# A helical minibinder against DndE

A tryptophan, set in a loop beside a glutamate, is the most distinctive residue of this site on DndE, a DNA sulfur modification protein from Methanomicrobia. Neighbouring helices add aromatic and aliphatic side chains interspersed with charged ones. An 89-residue minibinder covers this surface mainly with its third and fourth helices. All structures and binding effects described here are computational predictions, and none was measured.

Target sequence, possibly a single domain of the protein: MRSSFYRLRISEKATFRLSQLKGKTGLTPNIICRIAICYSLNDPSIPNPADYDERGQEINRYSLTGEWDTFFIALVKERCIHDKLDPEEDLYDQLRAHLNRGVFGIFPQIKSLGDFRILLVHQAAGIKSGMLSEGHSHGKN

Starting binder sequence: MSIIEKIKDALLEFVEDSNMDSDNKEEAIELVDKDVANDSVLLKIMKIVIEAYLDNFSGDDDDDDSSRKKLRKLLRHLRQYFMLKLLRL

Predicted structure:
């Protein structure tokens, strides 16, 4: 059962981008990953685990989530139910997919800690029912 | 209204309308009254409430649509709280 795991491995590209985000922001990878998961959860599309290899960094689940493990697991399980996936069998693959997708999503927006704070404010203020469901393929502007 | 007050209200609303065991409801309500602004207390309440809900959700069609909506609302407020907490770092 994939719901009983202690470690996950992210893609090679996500590993490199996390290192760069740490350098640009001064934040630990655990903090960046927690925000990446939340960022991906705002995307109404279902991420595909097959898009992301497992050749990158191994992450200890409880270091990633810290004291908020129940919260992050609940978020992903509830999202699985919403997506008509299995919250037990699909948990590992979906958590990994959301984490990878989130890292790729936040990376181009963040050149500094200031950019990261702007992203947090936008995400906290912009999370409303249905606002992000209208296709998120935004252009360069 | 503060995000802590929103979380407190959403917790009580979820607990009141849920089909949780009455002992778990009483425990959750007591913890909310003590100090929900303390992260350790909040995390404990959240674990009791969410695990009780998830343990009672078997995957069969039942009348849990109202409870699921209230859980999503609670999780939305908790996510907002978590992001705002990170801004204070």
């Amino acid at each position: 059962m994939r719901s009983s795991f202690y470690r996950l491995r992210i893609s090679e590209k996500a590993t490199f981008r996390l290192s760069q985000l740490k350098g640009k922001t001064g934040l630990t990878p655990n903090i960046i990953c927690r925000i990446a998961i939340c960022y991906s959860l705002n995307d109404p599309s279902i991420p595909n685990p097959a898009d992301y290899d497992e050749r990158g960094q191994e992450i200890n689940r409880y270091s990633l989530t810290g004291e908020w493990d129940t919260f992050f697991i609940a978020l992903v399980k509830e999202r699985c139910i919403h997506d008509k996936l299995d919250p037990e069998e699909d948990l590992y693959d979906q958590l990994r997919a959301h984490l990878n997708r989130g890292v790729f999503g936040i990376f181009p927006q963040i050149k500094s800690l200031g950019d990261f704070r702007i992203l947090l404010v936008h995400q906290a203020a912009g999370i409303k029912s249905g606002m992000l469901s209208e296709g998120h393929s935004h252009g360069k502007n | 209204m503060s995000i802590i007050e929103k979380i407190k209200d959403a917790l009580l609303e979820f607990v009141e309308d849920s089909n949780m065991d009455s002992d778990n409801k009483e425990e959750a309500i007591e913890l909310v009254d003590k100090d929900v602004a303390n992260d350790s207390v909040l995390l404990k309440i959240m674990k009791i409430v969410i695990e009780a809900y998830l343990d009672n959700f078997s995957g069969d069609d039942d009348d849990d649509d109202s409870s699921r909506k209230k859980l999503r609302k609670l999780l939305r407020h908790l996510r907002q709280y978590f992001m705002l907490k990170l801004l204070r770092l």

Mutations always refer to the binder. Each variant is built on the current lead, initially the starting design, and compared with it.

## L86I

The binder's Leu86, near the end of helix 4, rests against the target's Ile35 and Leu120. With isoleucine there, the modelled interface is essentially unchanged, and the mutation is not kept. Both contacts persist, suggesting that this hydrophobic patch accepts either isomer.

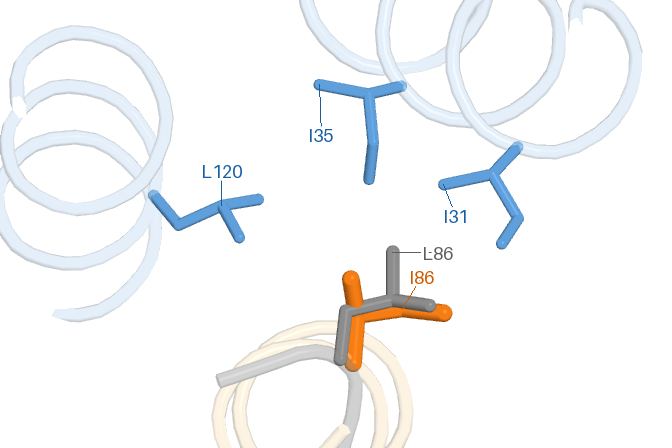
L86I beside target Ile31, Ile35 and Leu120, with the old side chain gray, the new one orange and target residues blue. Only one of the repeated predictions is pictured each time, with dashes for its possible hydrogen bonds; the description keeps to bonds found in a majority of the models.

## E51N

Glu51, on binder helix 3, only grazes the target's Thr70. The asparagine variant scores above the starting design and becomes the current lead. Asn51 is just as peripheral, so the contacts do not explain why exchanging a negative charge for a neutral amide helps.

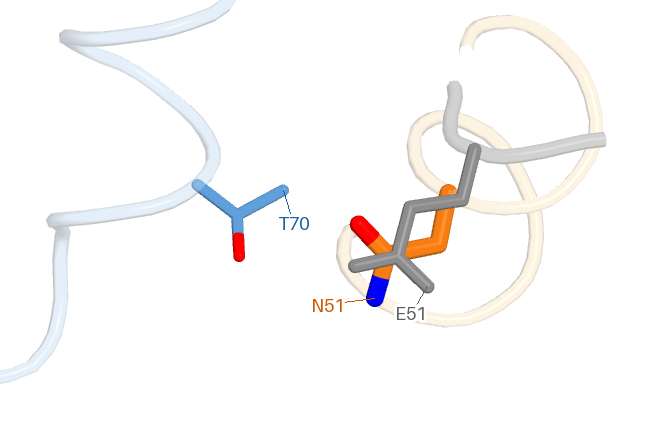
E51N near target Thr70.

## L78A

Leu78 of helix 4 lies against the target's Phe71. Shortening it to alanine is predicted to weaken binding greatly. Ala78 still touches the ring, but binder Met46 loses target Trp68. A methyl group probably leaves space unfilled where the two binder helices meet the target's aromatic residues.

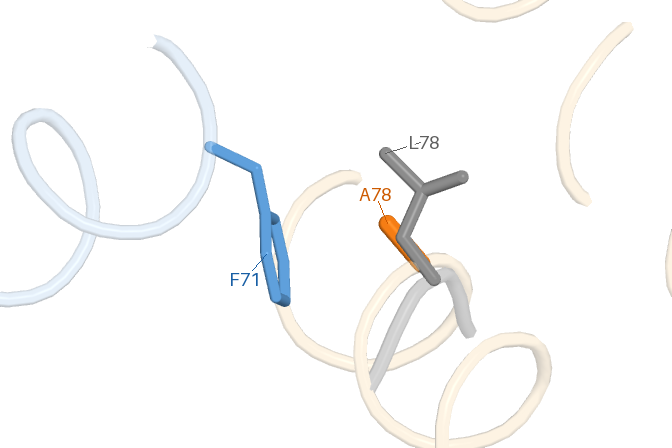
L78A against target Phe71.

## F57Y

From a binder loop, Phe57 contacts the target's Ile81. Tyrosine scores level with the current lead and is not adopted. It keeps Ile81 and reaches target Pro87, while other contacts shift, including the loss of binder Arg68's contact with Ile81. Gains and losses may cancel.

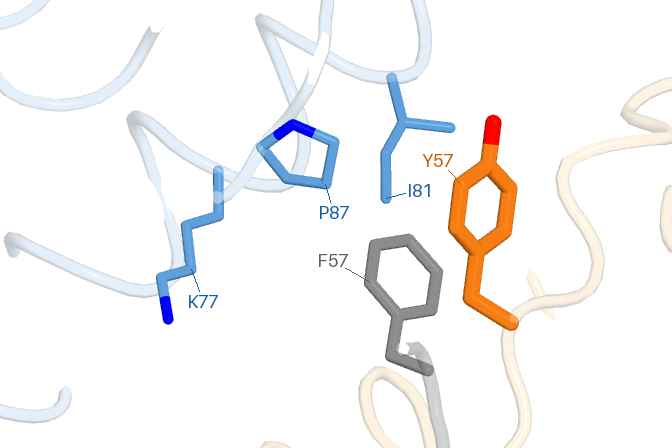
F57Y with target Lys77, Ile81 and Pro87.

## K47S + R76F + R79V

Binder Lys47 touches target Thr70, and Arg76 touches target Ile127 and Gly130. Binder Arg79 hydrogen-bonds to the target's Asn42 and Cys38 backbone while lying along Phe71, Leu75, Ile127 and Leu132.

The modelled interface deteriorates sharply. Ser47 has no steady partner, Phe76 meets target Ile127 and Met131, and Val79 keeps most of the nonpolar contacts but neither hydrogen bond. Binder Tyr81 also leaves target Trp68. Any of these changes could contribute, and no single mutation can be blamed.

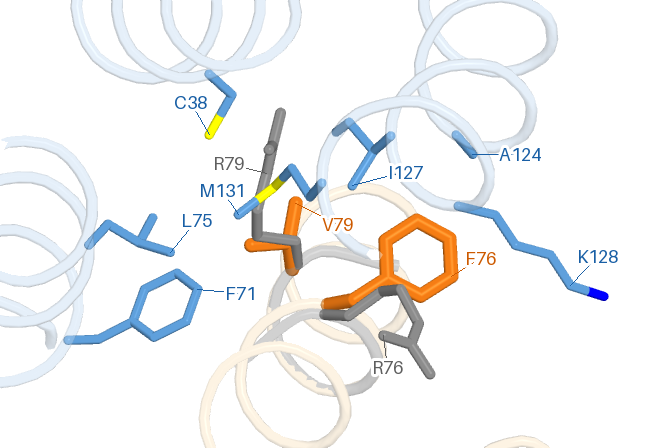
R79V and R76F among target Cys38, Phe71, Leu75, Ile127 and Met131.

## L43I + F57Y + F82D

Binder Leu43 contacts target Glu67 and Trp68, Phe57 contacts target Ile81, and Phe82 nestles among the target's Arg34, Trp68 and Phe72. This variant scores far below the current lead, and no reliable binding arrangement emerges from which to read contacts. F57Y was neutral alone. F82D is the likeliest cause on chemical grounds, since it puts a small charged group into a largely aromatic pocket, but it is not isolated here.

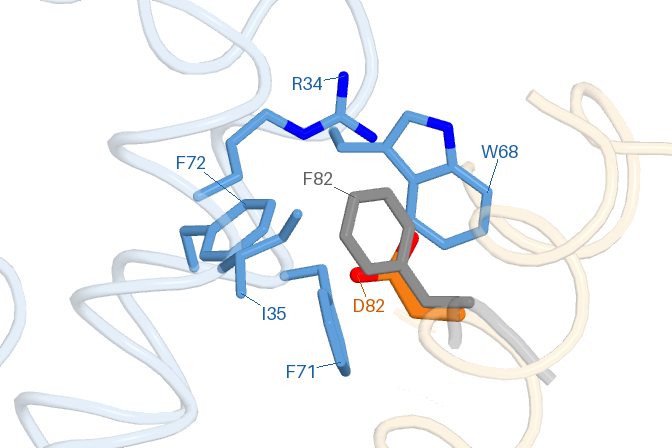
F82D with target Arg34, Ile35, Trp68, Phe71 and Phe72.

## L43I

Here the only change is to Leu43, the helix 3 residue next to target Glu67 and Trp68. Isoleucine is predicted to strengthen binding, and the variant becomes the current lead. Ile43 keeps both partners, while binder Leu54 picks up target Lys77. The different branching may seat the helix better. The result also strengthens the suspicion that F82D caused the previous variant's trouble.

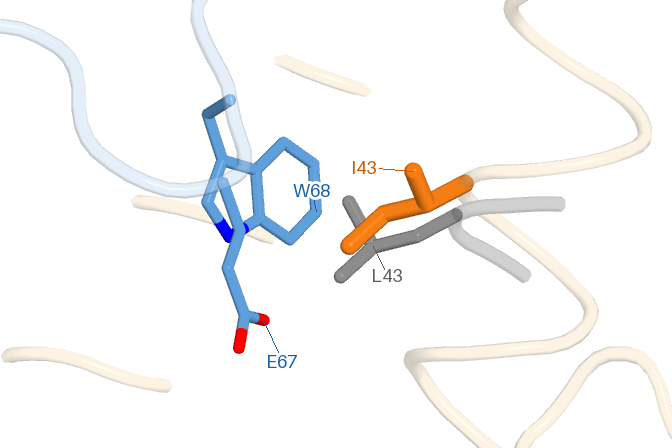
L43I beside target Glu67 and Trp68.

## R79K + M83I + L84N

In the current lead, Arg79 hydrogen-bonds to target Cys38 and Asn42, Met83 lies against target Ile35 and Cys38, and Leu84 has no steady contact. Together the three mutations are predicted to weaken binding substantially.

Lys79 keeps the Asn42 bond but not the one to the Cys38 backbone. Ile83 trades Ile35 for target Leu120 and Ala124, and Asn84 merely brushes Ala124. Binder Arg76 and Gln80 both lose target Ile127. This stretch of helix 4 may sit less well, though the individual effects cannot be separated.

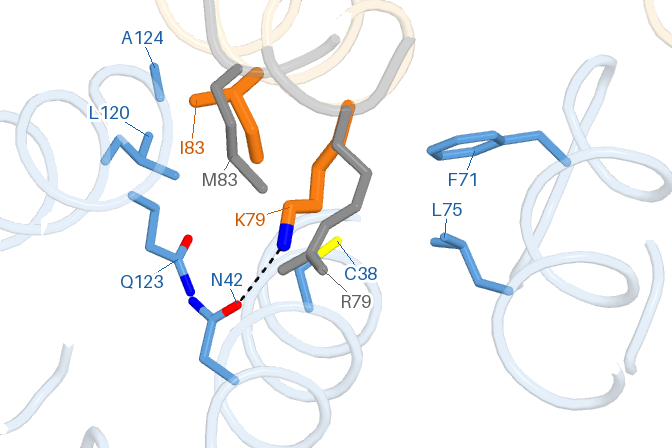
R79K and M83I with target Cys38, Asn42, Phe71, Leu120 and Ala124.

## L54V + R79T + F82Y

Binder Leu54 touches target Lys77, Arg79 bonds to target Cys38 and Asn42, and Phe82 occupies the pocket by target Trp68. The variant scores about the same as the current lead, which stays in place.

Val54 loses steady contact and Thr79 makes neither of arginine's hydrogen bonds. However, Tyr82 keeps its pocket contacts and adds a hydrogen bond to target Arg34, and binder Arg76 bonds to the backbone of target Leu132. These gains may offset the losses, so the bonds from position 79 appear replaceable.

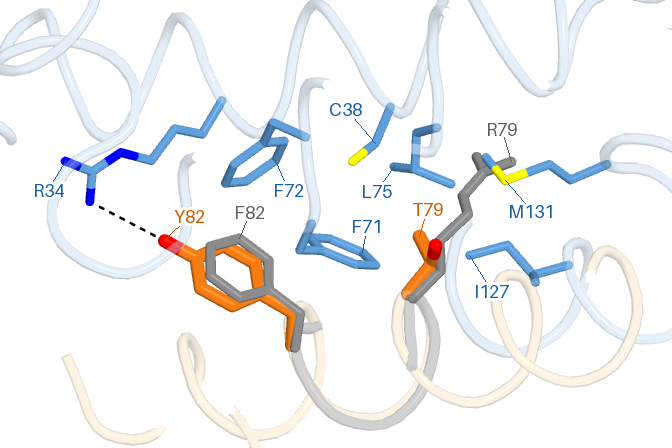
R79T and F82Y with target Arg34, Cys38, Phe72, Ile127 and Met131.

## H77Y

His77 of binder helix 4 has no steady contact with the target. Tyrosine makes no appreciable difference to predicted binding and is not carried forward. It finds no partner either, which probably explains the indifference.

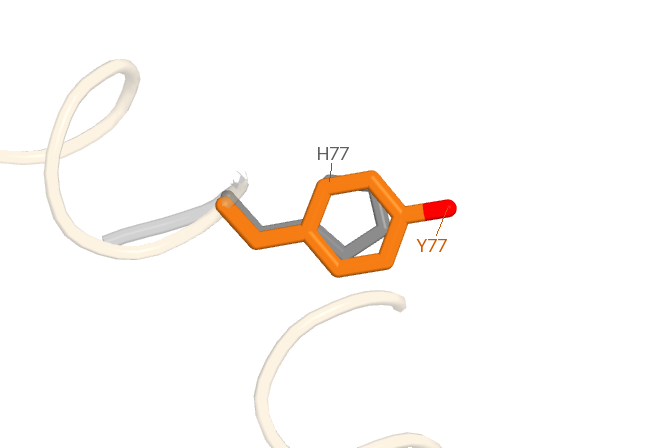
H77Y, with no target residue close enough to be drawn.

## Y81F

Binder Tyr81 leans on the target's Trp68. When its hydroxyl is removed, the modelled interface deteriorates. Phe81 no longer holds steady contact with the tryptophan, and the salt bridge from binder Arg68 to target Glu78 also disappears. The hydroxyl may help position the ring, although no hydrogen bond to the target is evident.

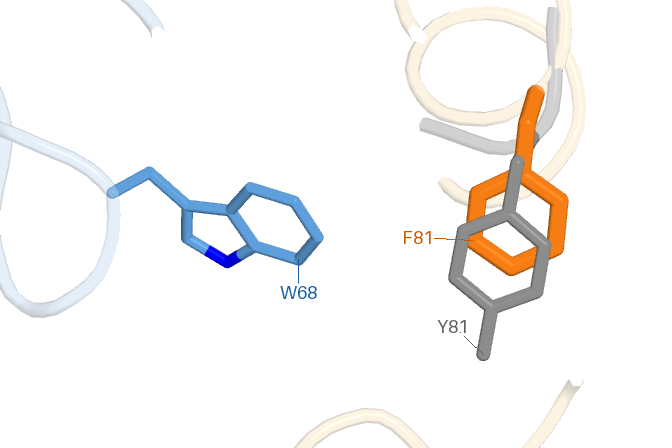
Y81F next to target Trp68.

## M83H

Met83 extends from helix 4 to the target's Ile35 and Cys38. Histidine scores below the current lead. It keeps both partners and also touches target Leu120, Gln123, Ala124 and Ile127, so more contact does not guarantee a better design. A rigid, polar ring probably suits this mostly nonpolar groove less well than flexible methionine.

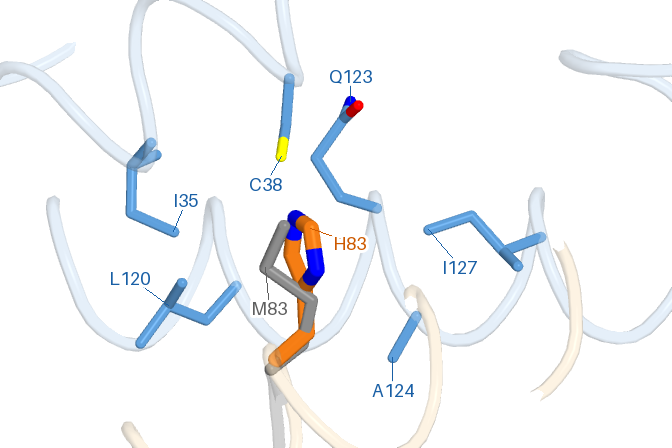
M83H among target Ile35, Cys38, Leu120, Gln123, Ala124 and Ile127.

## R79L

Arg79 pairs its hydrogen bonds to target Cys38 and Asn42 with nonpolar contact along target Phe71, Leu75 and Ile127. Leucine is predicted to weaken binding. It touches Cys38, Phe71 and Ile127 but cannot make the hydrogen bonds. Unlike in the threonine variant, no new polar interaction appears elsewhere, which may account for the difference.

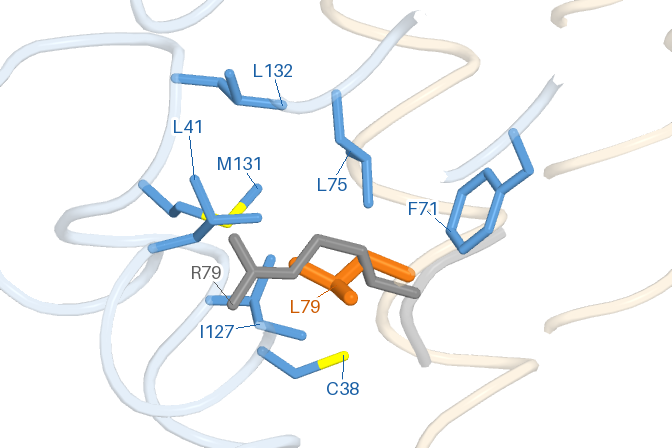
R79L with target Cys38, Phe71, Leu75 and Ile127.

## F82M

The ring of binder Phe82 sits among target Arg34, Trp68 and Phe72. The methionine variant scores below the current lead. Met82 keeps the aromatic neighbours and adds target Phe71, but it loses Arg34, and the backbone hydrogen bond from binder Leu87 to target Arg117 goes too. The pocket seems to prefer a flat ring to a flexible hydrophobic chain.

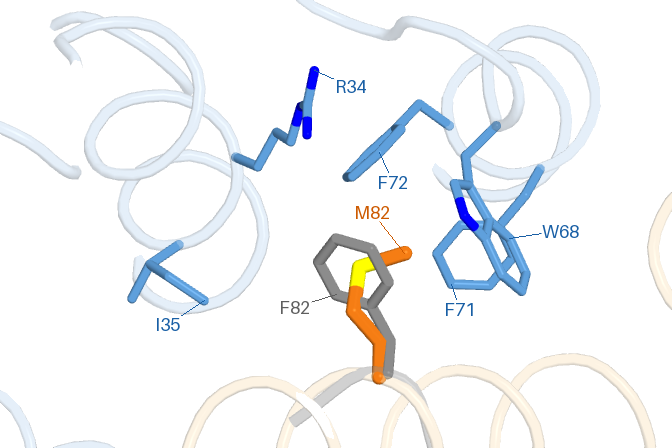
F82M with target Arg34, Trp68, Phe71 and Phe72.

## R68K

The binder's Arg68 forms a salt bridge with target Glu78 and lies against target Ile81. With lysine, the modelled interface deteriorates despite the conserved charge. Lys68 loses the bridge and only skims Ile81, suggesting that arginine's reach and broad guanidinium group matter here.

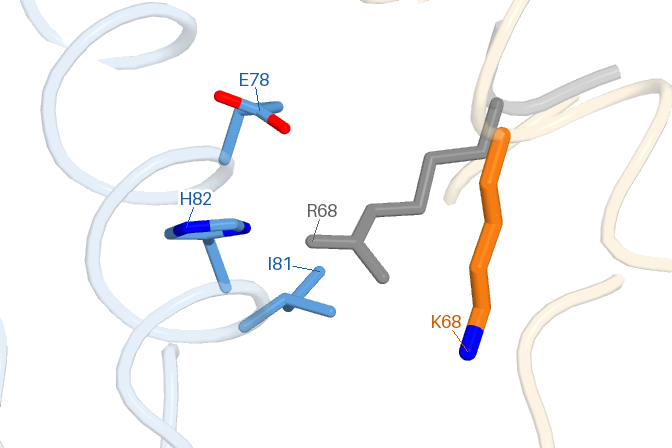
R68K near target Glu78, Ile81 and His82.

## L54F + R79K + L86I

Binder Leu54 touches target Lys77, Arg79 bonds to target Cys38 and Asn42, and Leu86 contacts target Ile35 and Leu120. The modelled interface improves, and all three mutations are carried forward.

Phe54 spans target Ala74 and Lys77. Lys79 retains the Asn42 bond and touches Cys38 and Phe71, while Ile86 exchanges Ile35 for target Ile31. The broader coverage by Phe54 is a plausible source of the gain, and L86I was neutral in the starting design, but credit belongs to the combination. Since lysine is tolerated here, M83I and L84N become the stronger suspects in the earlier R79K variant.

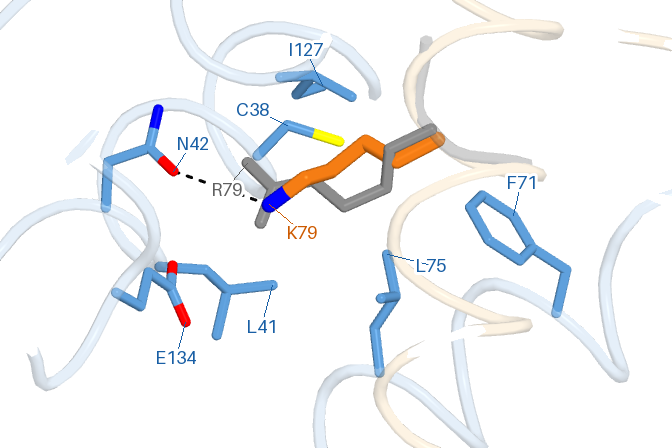
R79K with target Cys38, Asn42, Phe71, Leu75 and Ile127.

## The resulting design

The best design carries L43I + E51N + L54F + R79K + L86I. It scores far above the starting design, and its interface is predicted with confidence.

Final binder sequence: MSIIEKIKDALLEFVEDSNMDSDNKEEAIELVDKDVANDSVLIKIMKIVINAYFDNFSGDDDDDDSSRKKLRKLLRHLKQYFMLKILRL

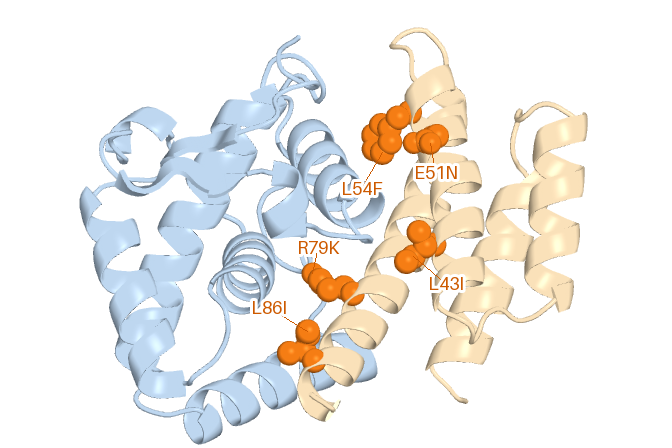
The final complex, with the target pale blue, the binder pale orange and side chains that differ from the start shown as orange spheres.

## What this target wants from a binder

The predictions favor close hydrophobic coverage of the target's Trp68, Phe71 and Phe72. On the binder, that means isoleucine at 43, leucine's bulk at 78, tyrosine at 81 and an aromatic ring at 82. They also favor flexible methionine at 83 by target Ile35 and Cys38, with either leucine or isoleucine at 86 by target Leu120.

Among polar contacts, the models prefer arginine at binder position 68, bridging to target Glu78, and a long hydrogen-bond donor at 79, arginine or lysine, reaching target Asn42. Asparagine at 51 is favored for unclear reasons, while phenylalanine at 54 has support only in combination. Positions 57 and 77 tolerate tyrosine without predicted benefit.

The predictions argue against shrinking Leu78, giving up the ring at 82, placing histidine at 83, or removing the hydrogen bonds at 79 without compensation. Even Y81F and R68K are predicted to weaken binding, so chemical similarity alone is a poor guide at this site.